Edits to an antibody Fv against a DUF4440 domain-containing protein

The target was a DUF4440 domain-containing protein from Xaviernesmea: MVALRAASAAPVQDLDHLRLLEERLHQPAIRANAEAVAALLAEDFVEIGSSGRVYQRDEIIAAMADEATMRPRAPVEAWDYQLRALAPGEAQLLYRTGERIDGALSKIRLRSSLWGWIDGRWQMRFHQGTPEACHGER

The starting Fv, numbered sequentially along each chain, was: VH: QVQLQQSGPELVKPGASVKISCKASGYTFTRSYMSWVKQRPGEGPEWIGRINPGVGLTSSTGKFKDKATLTADKSSNTAYIHLSSLTSEDSAVYFCARRKLDRGFLYWGQGTTLTVSS VL: DIQMTQSPASLSASVGEAVTITCRLSENVSSFLAWYQQKQGKSPQLLVYRGSNLLEGVPSRFSGSGSGTQFSLKINSLQPEDFGTYYCQHFYGAPYTFGGGTKLEIK

Predicted structure:
């Protein structure tokens, strides 16, 4: 496994770069473009959605394309990004998202994404969104 | 170099079961789907289903839901298709095939001929 | 399931001629369609991926075109080694349906 230690194989994990790639998947225009979405997802991509449903790569590509036939989503705001460098060519992003509706931030989700350096580019291998804990009870 | 090596031909009686293997090498077995494809003589290929060996998730067509069970053994890098309650309609060549992103099935096993005969 | 209609079902042509095979789909698959060649007794071999991309090592006389619900495979200047059966297949979500095939015979 010399390739795992080769200096030319994987770039240093860069929070700003990975955040940029992550946020492309938040953009309605990108989500509507099946080829653009496919380029960001690894072969073995798996997502656990906030509803608890498990999606495989093809299902996510198709689901995002179906959004284009629906009413536009409220813009997604994302903040509190943290990068965990797990291994050469492997990184985890942790962050929060929310939707601003009538000036109020709602539908807060805690997000975890795993990115791998595969075939000369970063590709997402895993994504999970979890609804935030109930307010006022804590 | 990616290779998919399948088990040899099978001659079985109606009502029996059979398990066909596909041993993978040249790539990380647990990071790619493995698909199975059926092809009857004189007919086009028919996709049966796939398995993600890393997490054990499978999907298959409704036609094969009760006919085929897909499994994988990570320790031997081997995928399997188990076919049950065999009839003459199950006589076919069965291929394992590996998808390479959105390029379709770039890598194929050599095929395993199954003959169901009384 | 996405239905796929491949035409013609069979085709005879002379060496040096150009032929075109078409694949029509019941649903839009964007560019997620591949073309395969299959020789008798062998597994299918990928020729064209994502509608129009020629796999490395495939002769340049092969070309793919189309998107959405209609795709074509063209072979210019047909050679003796090009006979066999050709299949289209989509990858826009399971199940990954194949076309019925086009058997190409050399006159």
């Amino acid at each position: 496994m010399v390739a795992l230690r080769a200096a030319s194989a994987a770039p240093v994990q860069d929070l700003d770069h990975l955040r940029l790639l992550e946020e492309r998947l938040h953009q309605p225009a990108i989500r509507a473009n099946a080829e653009a979405v496919a380029a960001l997802l690894a072969e073995d991509f798996v997502e656990i959605g906030s509803s608890g449903r498990v999606y495989q790569r093809d299902e996510i590509i198709a689901a995002m394309a179906d959004e284009a036939t629906m009413r536009p989503r409220a813009p997604v705001e994302a903040w509190d990004y943290q990068l965990r460098a797990l291994a050469p060519g492997e990184a985890q992003l942790l962050y929060r998202t929310g939707e601003r509706i009538d000036g109020a931030l709602s539908k807060i989700r805690l997000r975890s994404s795993l990115w791998g350096w595969i075939d000369g580019r970063w590709q997402m291998r895993f994504h999970q969104g979890t609804p935030e804990a109930c307010h006022g009870e804590r | 170099q990616v290779q998919l090596q399948q088990s040899g031909p099978e001659l079985v009686k109606p009502g029996a079961s059979v398990k066909i293997s596909c041993k993978a090498s040249g790539y990380t077995f647990t990071r790619s789907y493995m698909s199975w494809v059926k092809q009857r003589p004189g007919e086009g290929p028919e996709w049966i289903g796939r398995i993600n060996p890393g997490v054990g998730l499978t999907s298959s067509t409704g036609k094969f839901k009760d006919k085929a069970t897909l499994t994988a053994d990570k320790s031997s890098n081997t995928a399997y298709i188990h076919l049950s309650s065999l009839t003459s309609e199950d006589s076919a060549v069965y291929f394992c095939a590996r998808r390479k992103l959105d390029r379709g099935f770039l890598y194929w096993g050599q095929g395993t001929t199954l003959t169901v005969s009384s | 399931d996405i239905q796929m209609t491949q035409s013609p079902a069979s085709l005879s042509a002379s060496v040096g001629e150009a032929v075109t095979i078409t694949c029509r789909l019941s649903e839009n698959v964007s560019s997620f369609l591949a073309w395969y060649q299959q020789k008798q007794g062998k597994s299918p071999q990928l020729l064209v991926y994502r509608g129009s991309n020629l796999l490395e090592g495939v002769p340049s006389r092969f070309s793919g075109s189309g998107s959405g619900t209609q795709f074509s495979l063209k072979i210019n200047s047909l050679q003796p080694e090009d006979f066999g059966t050709y299949y289209c297949q989509h990858f826009y979500g399971a199940p990954y349906t194949f076309g019925g095939g086009t058997k190409l015979e050399i006159k």

All structures and changes in binding described here were computed, not measured.

Round 1 made the edit light F91→S in CDR-L3, where the phenylalanine had no stable contact with the target. The variant ranked far lower than the starting design and could not be placed on the target with confidence. Direct contacts did not explain this, although the ring may have supported the surrounding loops.

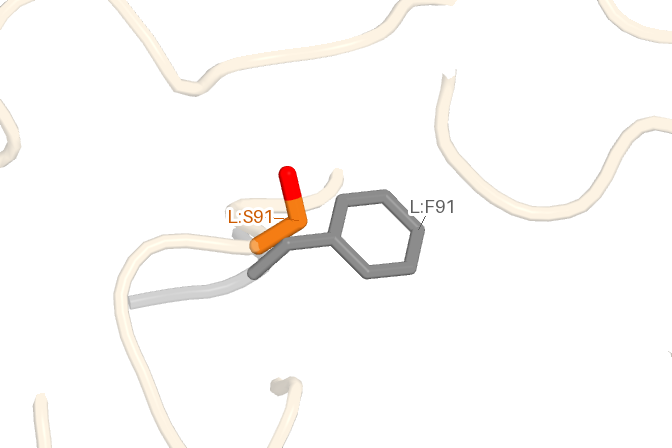
Light F91→S, with the old side chain gray and the new one orange; target residues, blue in close-ups, are too distant to appear here. Throughout, dashed lines are the polar contacts of just the one model drawn; a bond that most other predictions lack is treated as absent in the text.

Round 2 tried heavy L101→Y in CDR-H3. The leucine lay against target loop residue E43 and made a backbone hydrogen bond to it. This variant also ranked far below the start, with no reliable binding mode. The larger, rigid ring probably did not fit beside that loop.

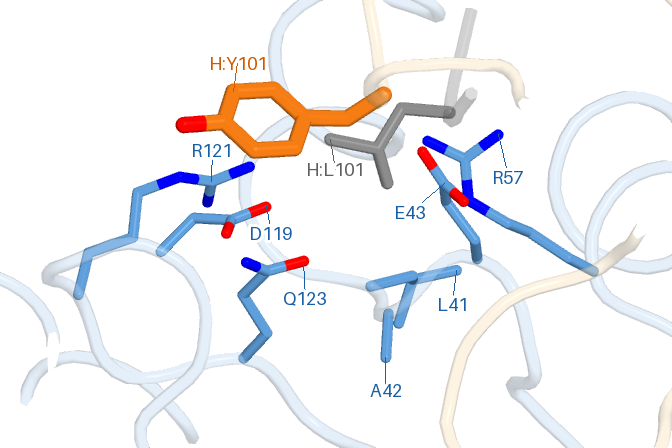
Heavy L101→Y near target E43, R57 and D119.

Round 3 combined heavy R99→N/L101→N in CDR-H3. The arginine sat near the like charge of target R57, and the leucine against target E43. The pair ranked higher and became the best design so far. Heavy N99 only grazed target E43, while heavy N101 kept the backbone hydrogen bond without the packing. Relief of charge repulsion was a plausible cause, but neither edit was tested alone.

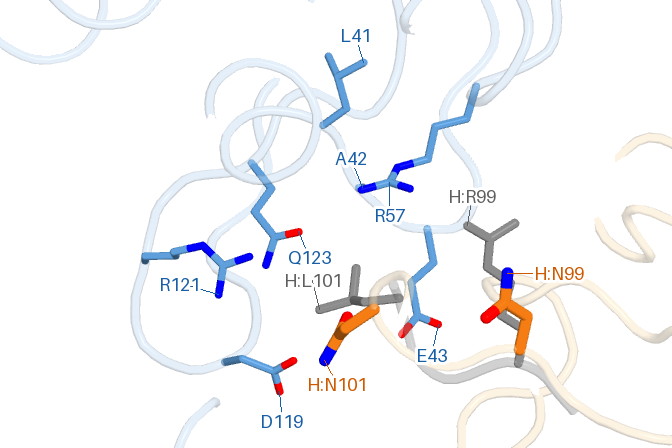
Heavy R99→N/L101→N with target E43, R57 and D119.

In round 4, CDR-H1 received heavy G26→L/S32→T. The glycine had no lasting target contact, and the serine was hydrogen-bonded to target E43. The result ranked lower and was dropped. Heavy L26 remained out of contact, heavy T32 rested against target E43 without the hydrogen bond, and heavy R98 lost its salt bridge to that glutamate. The added methyl may have disturbed this polar site, or replacing a flexible glycine may have strained the loop.

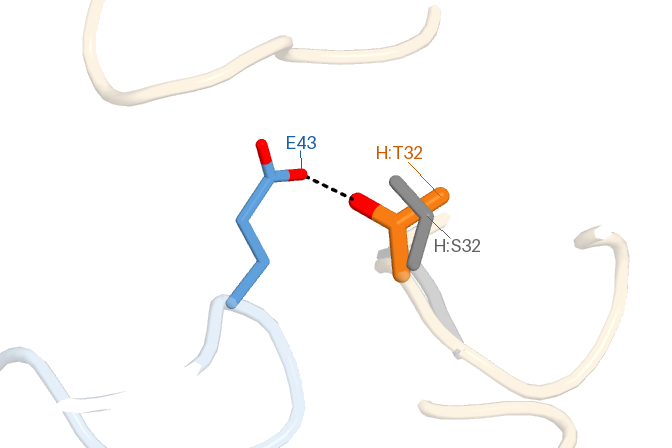
Heavy S32→T beside target E43.

Round 5 introduced heavy N101→G/light P95→H. The asparagine made the backbone hydrogen bond to target E43, whereas the CDR-L3 proline had no consistent target contact. Ranking above the best design so far, the variant was carried forward. Heavy G101 only brushed target E43 and R57, and light H95 stayed out of contact. The heavy R98 salt bridge to target E43 and the light A94 backbone hydrogen bond to target D58 both disappeared, so contacts did not account for the gain. Either edit might have let its loop adopt a less strained shape.

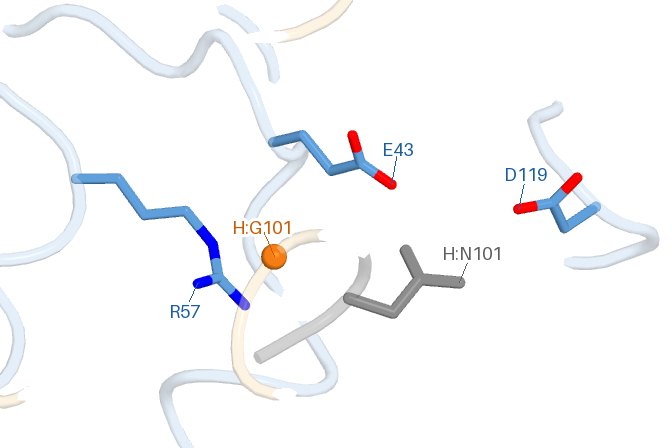
Heavy N101→G near target E43, R57 and D119.

Round 6 tested light Y92→L, replacing a CDR-L3 tyrosine that leaned on target helix residue A62. It ranked lower. The leucine touched target I61 and A62, light G93 gained a hydrogen bond between its backbone and that of target D58, and heavy Y33 lost its hydrogen bond to target Q56. These mixed changes gave no clear reason, though a flat ring may have suited the helix surface better than a branched chain.

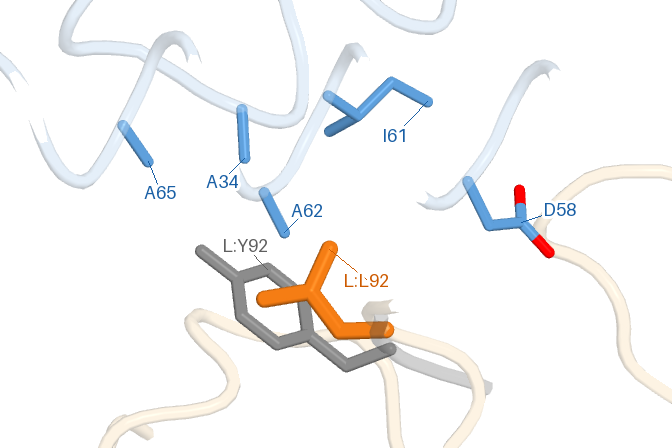
Light Y92→L with target D58, I61 and A62.

Round 7 made the edits heavy N99→S/light G93→M. The asparagine lightly touched target E43, and the CDR-L3 glycine skimmed target D58, E59 and A62. The design ranked far lower. Heavy S99 retained the slight contact, and light M93 pressed against target A62. Heavy R98 and G101 gained polar bonds to target E43 and heavy R31 met target D44, but heavy K100 lost its salt bridge to target E43 and heavy L57 its packing on target V46. A long side chain so near the helix may have shifted the Fv, although the serine could also have contributed.

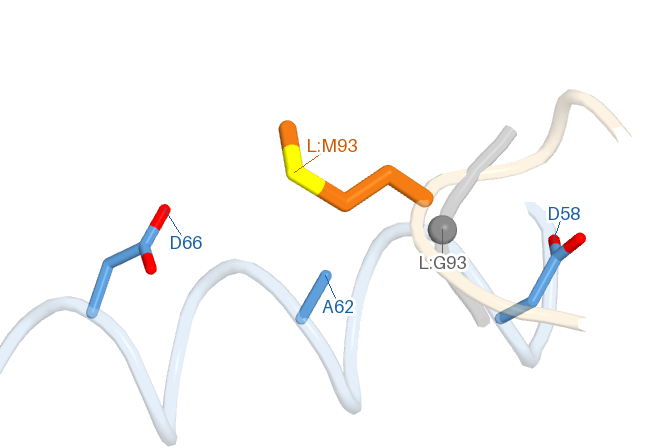
Light G93→M near target D58, A62 and D66.

Round 8 paired heavy N52→Y/light Y96→S. The CDR-H2 asparagine made glancing contact with target D44, V46 and Q56, and the CDR-L3 tyrosine both lay against target D58 and hydrogen-bonded to it. The pair fell far lower in rank, and no dependable complex emerged. Crowding at heavy 52, loss of reach at light 96, or both could have been responsible.

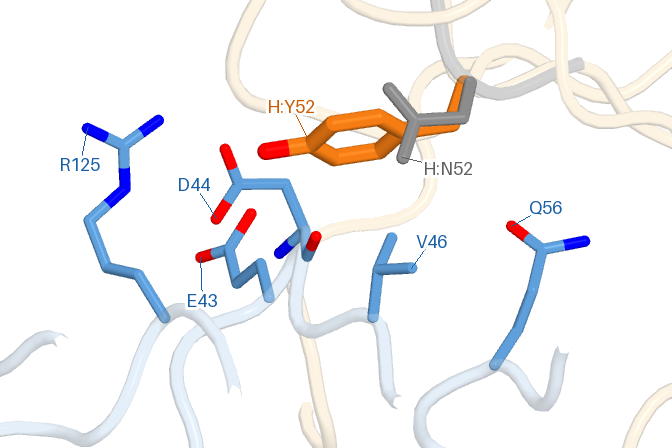
Heavy N52→Y laid onto the earlier design's pose, with target D44, V46 and Q56.

In round 9, the edits were heavy R31→K/light Y92→R. The CDR-H1 arginine lay against target R125 despite their like charges, and the tyrosine covered target A62. This variant ranked far lower, and its position on the target was uncertain. A charged side chain may have been a poor partner for the nonpolar alanine, and lysine lacks the flat guanidinium group with which arginines can stack. The two effects could not be separated.

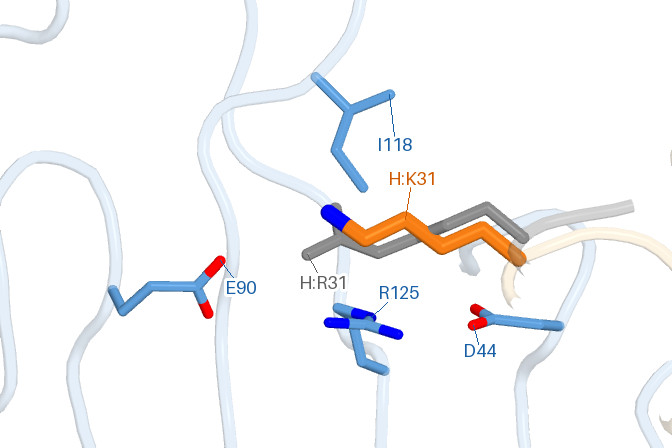
Heavy R31→K with target D44, E90 and R125.

Round 10 changed CDR-H2 with heavy R50→N/N52→Y. The arginine had marginal contact with target Q56 and D58, as did the asparagine with target D44, V46 and Q56. The outcome was a far lower rank, without a well-defined binding mode. The tyrosine shared with round 8 suggested limited room at heavy 52, but it was never tried alone.

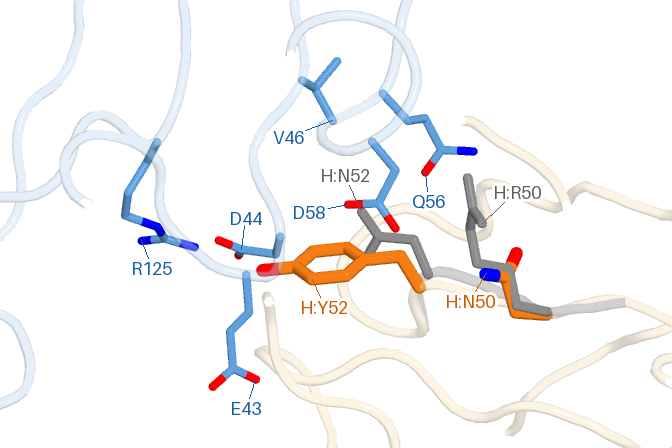
Heavy R50→N/N52→Y laid onto the earlier design's pose, with target D44, V46, Q56 and D58.

Round 11 tested heavy Y33→V in CDR-H1, where the tyrosine rested on target strand residue Q56 and hydrogen-bonded to it. The edit ranked higher and was kept. Valine made only faint contact with target E43 and D44, but salt bridges formed from heavy R98 to target E43 and from heavy D102 to target R57. Removing the ring probably let CDR-H3 settle against these charges, outweighing the lost hydrogen bond.

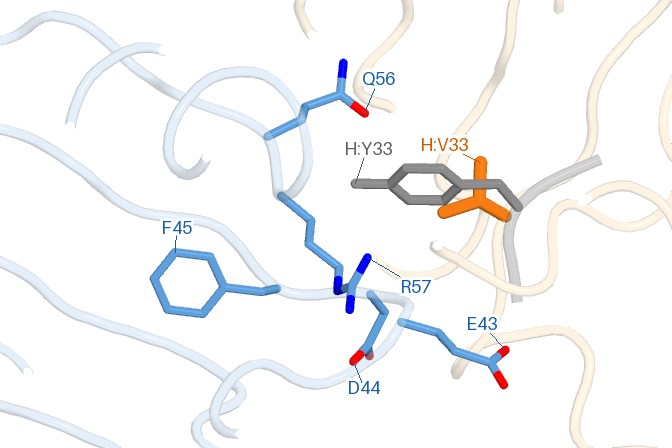
Heavy Y33→V near target E43, D44, Q56 and R57.

Round 12 tried light Y96→H at the tyrosine that touched and hydrogen-bonded to target D58. The rank was essentially unchanged, and the tyrosine stayed. Histidine preserved the hydrogen bond but not the packing. Heavy R50 gained a salt bridge to target D58, while light F32 lost its packing on target A38. Another ring able to donate a hydrogen bond apparently served about as well.

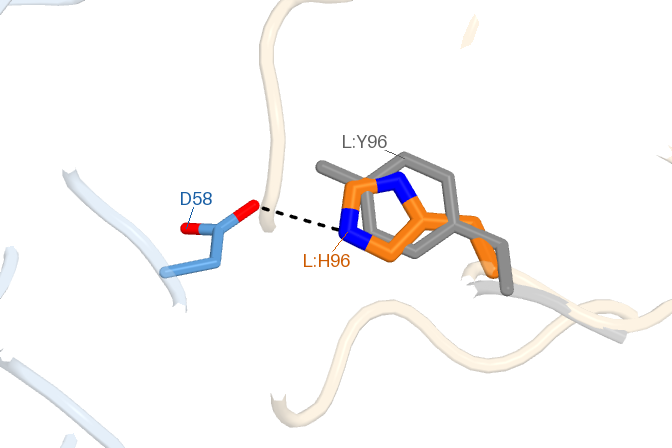
Light Y96→H beside target D58.

Round 13 combined heavy R31→Y/light Y96→I. By then the arginine formed a salt bridge with target E90 as well as lying against target R125, and the tyrosine still bonded to target D58. The combination ranked far below the best design so far and yielded no trustworthy placement. Tyrosine cannot supply the positive charge, nor isoleucine a side-chain hydrogen bond, and either loss may have mattered.

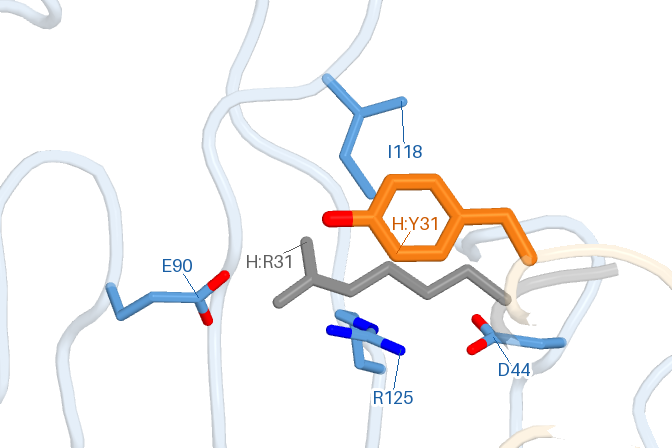
Heavy R31→Y with target D44, E90 and R125.

Round 14 made the edit light S30→Y in CDR-L1, where the serine just reached target helix residues A34 and E35. It ranked about level and was not adopted. The ring lay on target A34 and A65, and light S31 gained a backbone hydrogen bond to target E35. However, light F32 no longer packed against target I61, nor light A94 against target E59, so the gains and losses seemed to cancel.

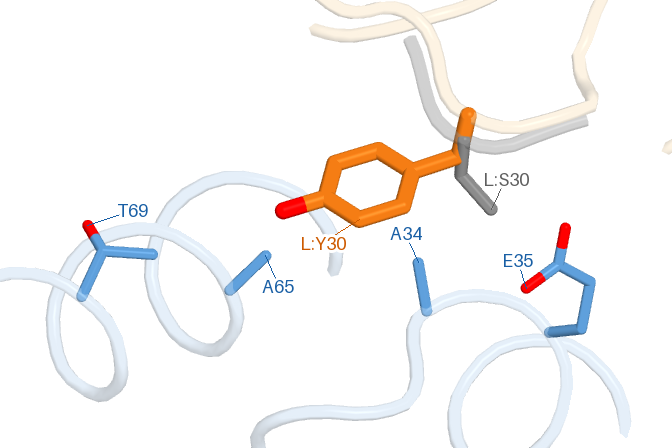
Light S30→Y near target A34, E35 and A65.

Round 15 introduced heavy L57→A/K100→R. The CDR-H2 leucine covered target strand residues V46 and V54, and the CDR-H3 lysine lay along target E43 in a salt bridge. The variant ranked about the same and was set aside. Heavy A57 and R50 now rested on target Q56, while heavy R100 touched target E43 without the bridge. The new packing may have offset what was lost.

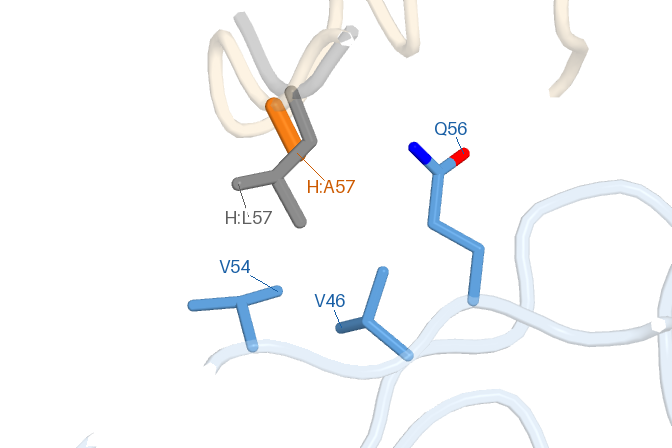
Heavy L57→A with target V46, V54 and Q56.

The overall best design came from round 11 and carried heavy Y33→V/R99→N/L101→G and light P95→H. It ranked far higher than the start, and its interface was predicted with confidence. Its sequence was: VH: QVQLQQSGPELVKPGASVKISCKASGYTFTRSVMSWVKQRPGEGPEWIGRINPGVGLTSSTGKFKDKATLTADKSSNTAYIHLSSLTSEDSAVYFCARNKGDRGFLYWGQGTTLTVSS VL: DIQMTQSPASLSASVGEAVTITCRLSENVSSFLAWYQQKQGKSPQLLVYRGSNLLEGVPSRFSGSGSGTQFSLKINSLQPEDFGTYYCQHFYGAHYTFGGGTKLEIK

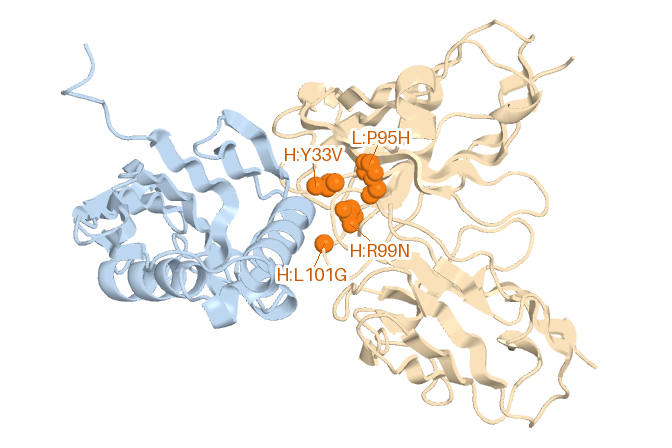
The whole final complex, with the target pale blue, the Fv pale orange and side chains that differ from the start as orange spheres.

Overall, the predictions favored a binder that matched the target's exposed charges. Target E43 took salt bridges from heavy R98 and K100 and a hydrogen bond from heavy S32. Heavy R31 paired with target E90, and acidic heavy D102 with target R57. Hydrogen bonds ran from heavy N52 to the target D44 backbone, from light S31 to target E35, and from tyrosine or histidine at light 96 to target D58. Aromatic light F32 and Y92 covered nonpolar helix surface around target A34, A38, I61 and A62, while heavy L57 supplied apparently replaceable packing on the strands.

The predictions also favored a compact side chain at heavy 33 and, on evidence from paired edits, a neutral asparagine at heavy 99 and little bulk at heavy 101. They argued against tyrosine at heavy 101 and against removing the rings at light 91 and 92. Less certainly, because these edits never came alone, they disfavored bulk at heavy 52 or light 93, replacement of heavy R31 or S32, and a short or nonpolar side chain at light 96.